Biochemist: An exposed phenylalanine on a gammaproteobacterial cold-shock protein meets all three VH loops of this antibody Fv.

The target is MTEDQLVDTGFVNAYDSFKGYGFIRREKGRDVFFFYDDVEDVVNGIAMGDVVRFEVHEEPKGPRAYKVVRTG

The starting antibody is VH: QVQLQQSGPRLVRPSQTLSLTCAISGDSGDSPITSWSWIRQSPSRGLEWLGRTYDHEWMDNDYAVSVKSRITVNPDTSRNQFTLQLNSVTPEDTALYYCARKRTGKYKFDIWGQGTLVTVSS VL: QSALTQPASVSGSPGQSITISCTGTSSNIGRYNYVSWYQQHPDKAPKVLLYEVSKRPSGVSSRFSGSKSGNTASLTISGLQAEDQADYHCSSGGDYGNWVFGGGTKLTVL

The two are predicted to dock like this:
């Protein structure tokens, strides 16, 4: 698929570690939902404020992030 | 002590809709996001994940590409169950069908139903 | 077809160790640490043996261990016992919420 056209960056703006989901805030666009299961390399985890790179896909319930990678 | 109990017909004719039900008992509502999946098993293809529904408002159903045009998974929280509908079946849909649970962050299907062998034949 | 490749069968003698391979792609096993293994005895539902590559659920013997390298995951069973004779399935999460399984491996304990 056209992966490069869907790549974006942002920071984790909200994260519910018990339920396993969160939201990524972007410089432009709506906040993007992510599911913890779509985070690469869960050994290092993910936390509020982490800078991430991801693919954003428009889904019926809104934009959703996939292939979420912590970059800073 | 979560248990999954399956029900549904064991014989379906080609071109009809296969419908199965999975009843959930013992599950707590205060838990990590949980998905409820259908997985089938055949001698020729082994285990095959078909699709799932989630117990969270932000999650859409996910379906395997191979069946996406024909499958629906419907939750029914008022009856603590979920269903599989697979339209336009052919003999290649003959399989042992399982429902299964997966919780986020666990990366495993930890609770399985007993299995329902469905034969698609005229 | 199956996104993950397993040998169709393996065999070993009681007390020996065996390894079952599971090869996927950079879109699943290579990218994610979401490999799980299931044991299935005849006429029974699969039962999880390992998850997140190498973690054992409570009640699973330490004789079962797992690892991965690149796109290939491995299940090792040490100290083989007669009751280990079963089918073994690997699975992995992947891109876009996909969940895939291997074709299964029949283990015979001779």

Structural biologist: The structures, and every verdict on whether binding rises, falls or holds, are computed rather than measured. Numbering is sequential along each chain, and residues without a VH or VL label are the target's. That phenylalanine is Phe35, in an aromatic patch beside acidic Asp37.

Biochemist: Is this binder improved by VH Thr104Ala?

Structural biologist: It appears so in the prediction, and this candidate becomes the template for further substitutions. In CDR-H3, threonine touches Phe35 and hydrogen-bonds to Asp37. Alanine keeps only the ring contact, which suggests the hydroxyl is dispensable.

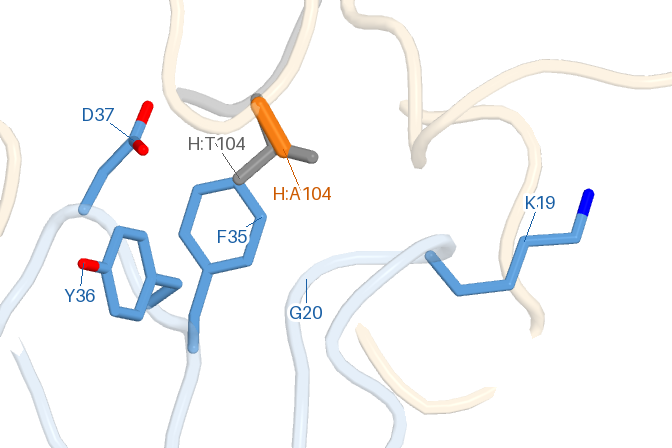
VH Thr104Ala, with the old side chain gray, the new one orange, and target residues including Phe35 and Asp37 blue. Dashes in these pictures mark polar contacts in a single prediction; the text goes by what most predictions agree on, which may be fewer bonds.

Biochemist: If VH Pro32Val were adopted, would it be worth keeping?

Structural biologist: No, predicted binding declines sharply. Either residue rests against Phe18, but with valine the CDR-H1 neighbors VH Ser31 and VH Ile33 lose their backbone hydrogen bonds to Lys19. Proline's rigid ring probably holds the loop in shape.

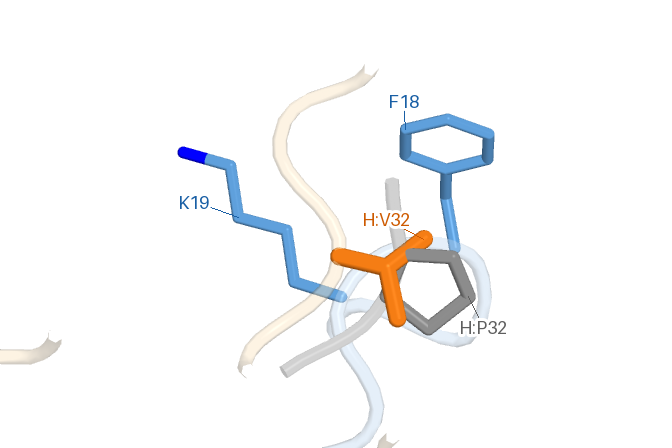
VH Pro32Val beside target Phe18 and Lys19.

Biochemist: So if I introduce VL Gly97Pro, does binding go down?

Structural biologist: Yes, it is predicted to drop steeply. This CDR-L3 glycine only grazes Asp38, and the proline candidate cannot be placed reliably, so contacts don't explain the loss. The loop may need glycine's flexibility.

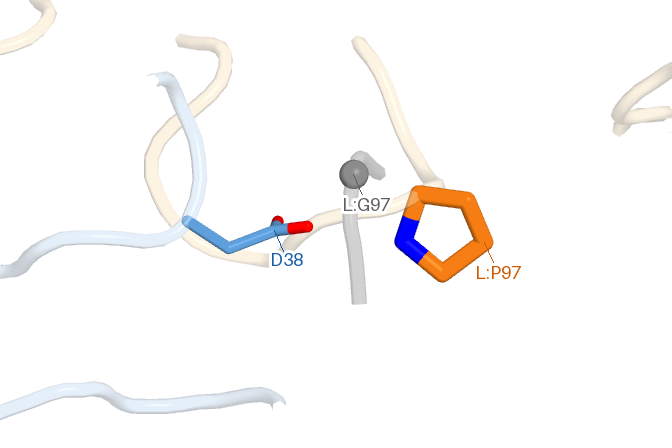
VL Gly97Pro overlaid on the template's pose, near target Asp38.

Biochemist: Any binding benefit from VL Tyr34Arg?

Structural biologist: Yes, a large predicted benefit, so it joins VH Ala104 in the template. The CDR-L1 tyrosine hydrogen-bonds to the backbone of Asp37 and Val39 and leans on Asp37 and Val42. Arginine keeps both bonds without that packing, while VH His56 gains contact with Phe33. A positively charged donor plausibly suits backbone carbonyls in this acidic stretch, although it forms no salt bridge.

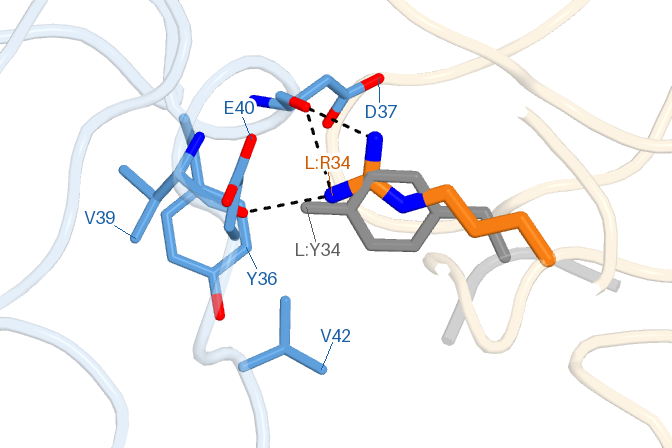
VL Tyr34Arg with target Asp37, Val39, Glu40 and Val42.

Biochemist: Is the template improved by VL Gly97Asp?

Structural biologist: It appears not; modelled binding worsens greatly. Glycine brushes Asp38, whereas aspartate leaves no trustworthy pose to interpret. Charge repulsion is possible, but neutral proline also fares badly, so limited room or backbone geometry seems likelier.

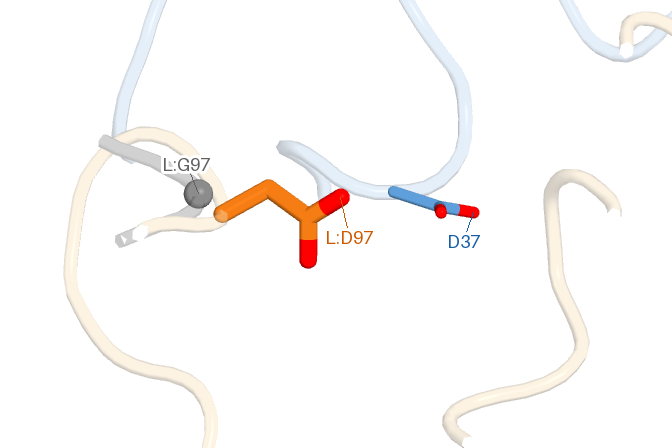
VL Gly97Asp overlaid on the template's pose, near target Asp37.

Biochemist: Would VH Glu57Pro be worth keeping?

Structural biologist: Not especially; predicted binding barely changes, and the template stands. This CDR-H2 glutamate hardly reaches Lys61. With proline, the backbone here hydrogen-bonds to that lysine, as do VH Met59 and VH Asp60, but VH Trp58 loses contact with Lys61 and Gly62. The gains and losses may cancel.

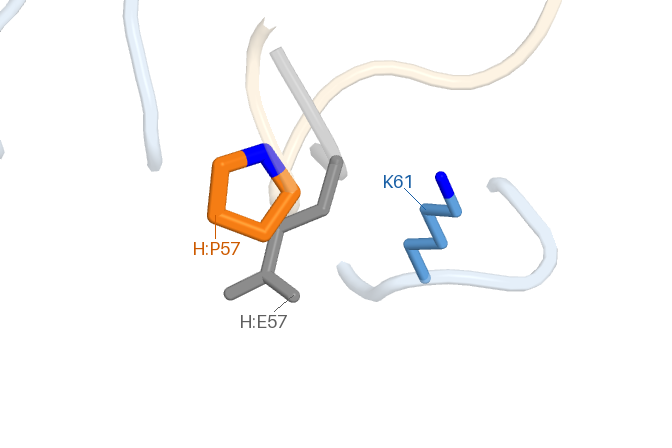
VH Glu57Pro beside target Lys61.

Biochemist: If I introduce VH Gly105Arg, does binding go down?

Structural biologist: No, it holds steady in the model, and glycine stays. The backbone bond from CDR-H3 to Asp37 survives, and arginine adds contact with Tyr36 and a hydrogen bond to the Ser17 backbone. Immobilizing such a flexible side chain may offset those additions.

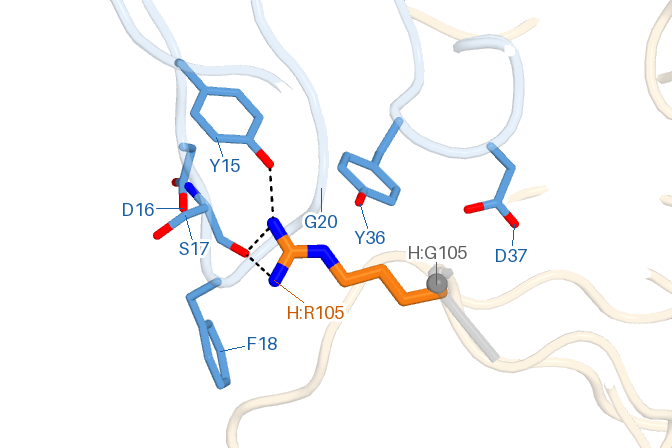
VH Gly105Arg with target Ser17, Tyr36 and Asp37.

Biochemist: Any benefit from VH Trp58Tyr?

Structural biologist: None. It's a predicted liability. Tryptophan in CDR-H2 spans Phe23, Phe33, Lys61 and Gly62, while tyrosine reaches only the phenylalanines. Its neighbors gain bonds to Lys61, but these apparently cannot replace the broader ring.

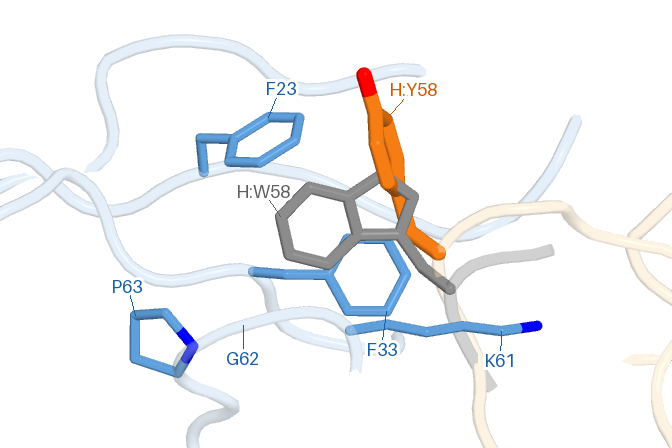
VH Trp58Tyr with target Phe23, Phe33, Lys61 and Gly62.

Biochemist: Is the binder improved by VH Ser31Tyr?

Structural biologist: It appears not; computed binding is far worse. Serine's backbone hydrogen-bonds to Lys19, whereas tyrosine makes no lasting contact. VH Ile33 also loses its bond to Lys19, and VH Asp30 leaves Phe18, suggesting that the bulk displaces CDR-H1.

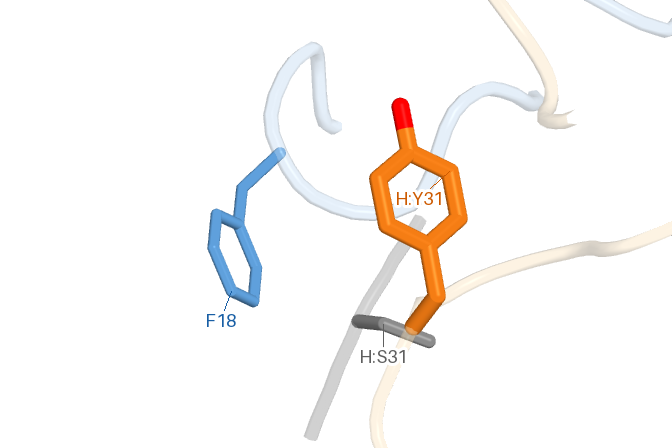
VH Ser31Tyr near target Phe18.

Biochemist: If VH Ile33Ser were adopted, would it be worth keeping?

Structural biologist: No, expected binding declines severely. Isoleucine lies against Lys19, Tyr21 and Phe35 and pairs backbone to backbone with Lys19. Serine still hydrogen-bonds to the Lys19 backbone but loses all the packing, probably being too small and polar to cover the rings.

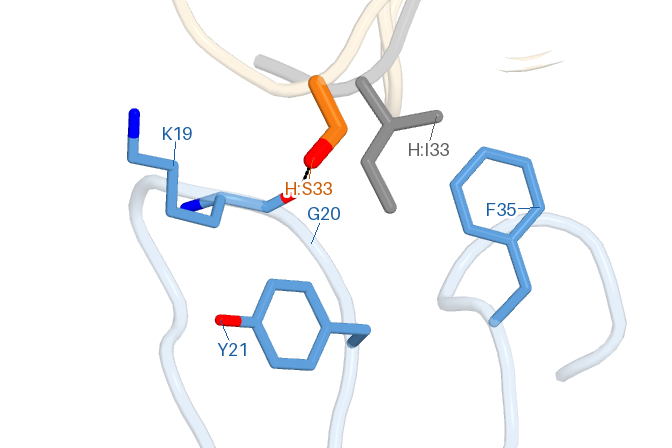
VH Ile33Ser with target Lys19, Tyr21 and Phe35.

Biochemist: So does binding go down with VL Arg34Leu?

Structural biologist: Yes, the predicted drop is large, and the candidate's placement is uncertain. Arginine and tyrosine can both donate hydrogen bonds to the backbone of Asp37 and Val39. Leucine's side chain cannot, which may be the reason.

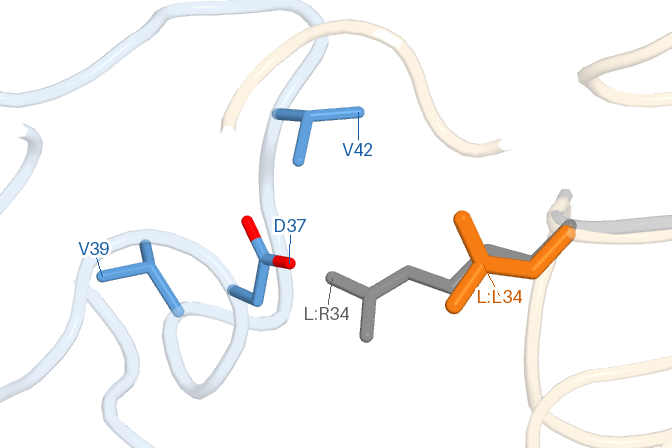
VL Arg34Leu overlaid on the template's pose, with target Asp37, Val39 and Val42.

Biochemist: Any binding benefit from VH Ser31Trp?

Structural biologist: None. It's a serious liability in the model. Like tyrosine, tryptophan finds no stable contact, and both CDR-H1 backbone bonds to Lys19 disappear. VH Ile33 also comes off Tyr21. Large rings here seem incompatible with the loop's fit.

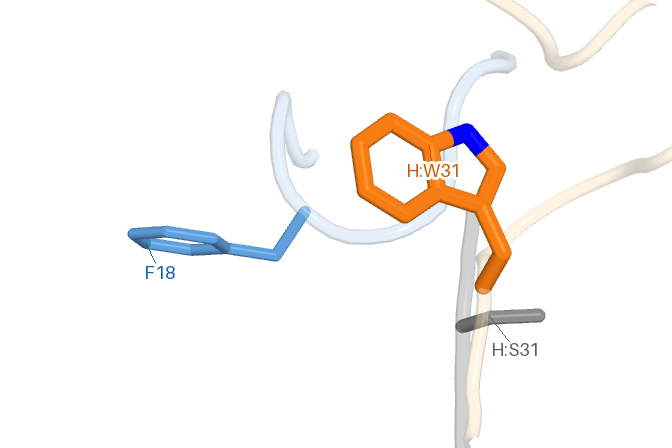
VH Ser31Trp near target Phe18.

Biochemist: Does VH Ile33Tyr improve the template?

Structural biologist: It appears not; predicted binding worsens sharply. No dependable pose shows what replaces isoleucine's contacts with Lys19, Tyr21 and Phe35. Taken with serine, this suggests a space suited to a medium-sized nonpolar side chain.

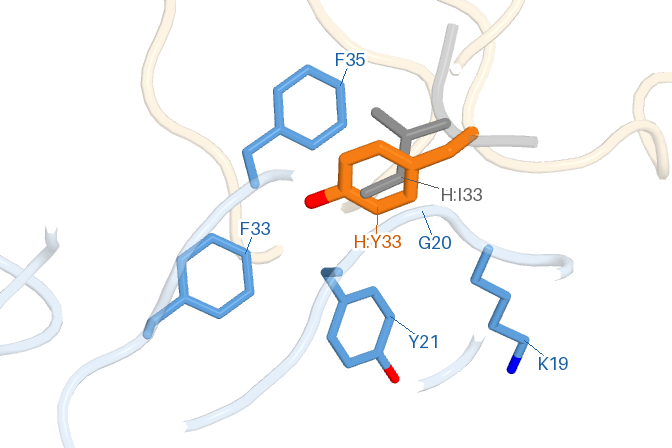
VH Ile33Tyr overlaid on the template's pose, with target Lys19, Tyr21 and Phe35.

Biochemist: Would VL Tyr96Ser be worth adopting?

Structural biologist: No, computed binding declines with it. This CDR-L3 tyrosine hydrogen-bonds to Glu55 and nestles among Glu55, His57, Tyr66 and Lys67. Serine, presumably too short, holds none of them. The salt bridge from VL Asp95 to Lys67 goes too, as does the bond from VL Arg34 to Val39.

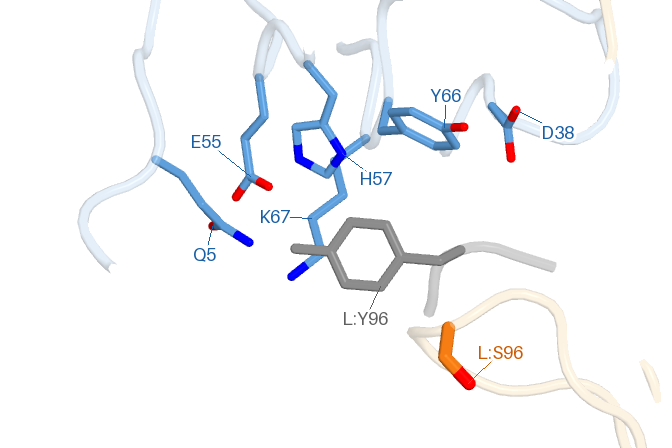
VL Tyr96Ser with target Glu55, His57, Tyr66 and Lys67.

Biochemist: If I introduce VH His56Arg, does binding go down?

Structural biologist: Yes, it falls a long way in the prediction. The CDR-H2 histidine sits against Tyr21 and Phe33. A compact ring may fit there better than a long charged chain, but the arginine candidate has no reliable pose to confirm that.

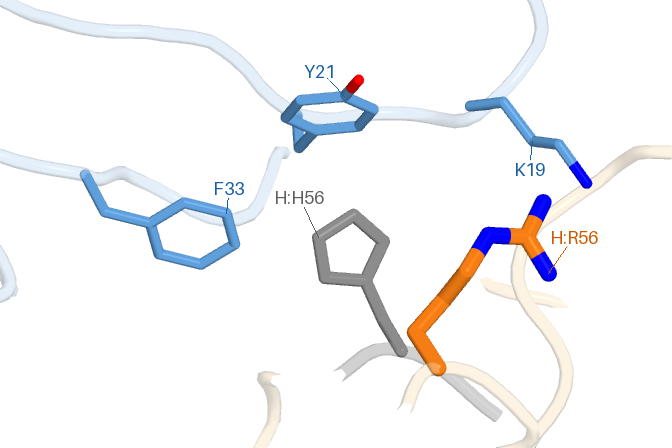
VH His56Arg overlaid on the template's pose, with target Lys19, Tyr21 and Phe33.

Biochemist: Any benefit from VH Met59Asp?

Structural biologist: None. It's a major predicted liability. Methionine in CDR-H2 covers Phe33 and Phe35, while aspartate merely skims Lys61, and VH Ala104 loses Phe35 as well. VH Asp62 gains a salt bridge to Arg64 and a hydrogen bond to Tyr66, apparently too little to repay the lost hydrophobic contact.

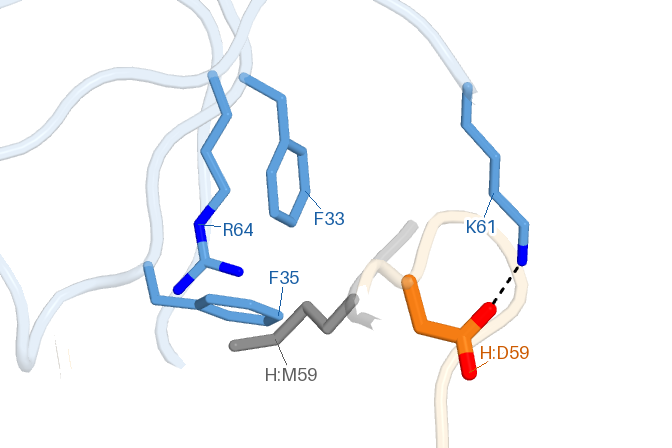
VH Met59Asp with target Phe33, Phe35, Lys61 and Arg64.

Biochemist: Which candidate comes out best overall?

Structural biologist: VH Thr104Ala + VL Tyr34Arg, which has a confidently modelled interface and is predicted to bind far better than the start.

Its sequence is VH: QVQLQQSGPRLVRPSQTLSLTCAISGDSGDSPITSWSWIRQSPSRGLEWLGRTYDHEWMDNDYAVSVKSRITVNPDTSRNQFTLQLNSVTPEDTALYYCARKRAGKYKFDIWGQGTLVTVSS VL: QSALTQPASVSGSPGQSITISCTGTSSNIGRYNRVSWYQQHPDKAPKVLLYEVSKRPSGVSSRFSGSKSGNTASLTISGLQAEDQADYHCSSGGDYGNWVFGGGTKLTVL

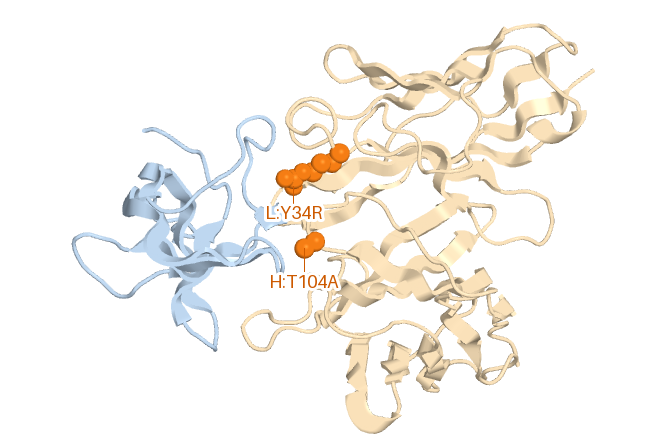
The whole final complex, with the target pale blue, the binder pale orange, and the VH Ala104 and VL Arg34 side chains as orange spheres.

Biochemist: What does this target want from a binder?

Structural biologist: The predictions favor nonpolar and aromatic cover over Tyr21, Phe23, Phe33 and Phe35. That comes from medium-sized VH Ile33, the compact ring of VH His56, the broad ring of VH Trp58, flexible VH Met59 and small VH Ala104. Around that patch, they favor a hydrogen-bond donor at VL 34 for the backbone of Asp37 and Val39, with arginine the best tried, and VL Tyr96 reaching Glu55 and its neighbors.

They also favor keeping VH Ser31, VH Pro32 and VL Gly97, probably for loop shape. They argue against large rings at VH 31 or VH 33, shrinking VH Ile33, VH Trp58 or VL Tyr96, and placing arginine at VH 56 or aspartate at VH 59. VH 57 accepts proline and VH 105 accepts arginine, but their extra contacts bring no predicted gain.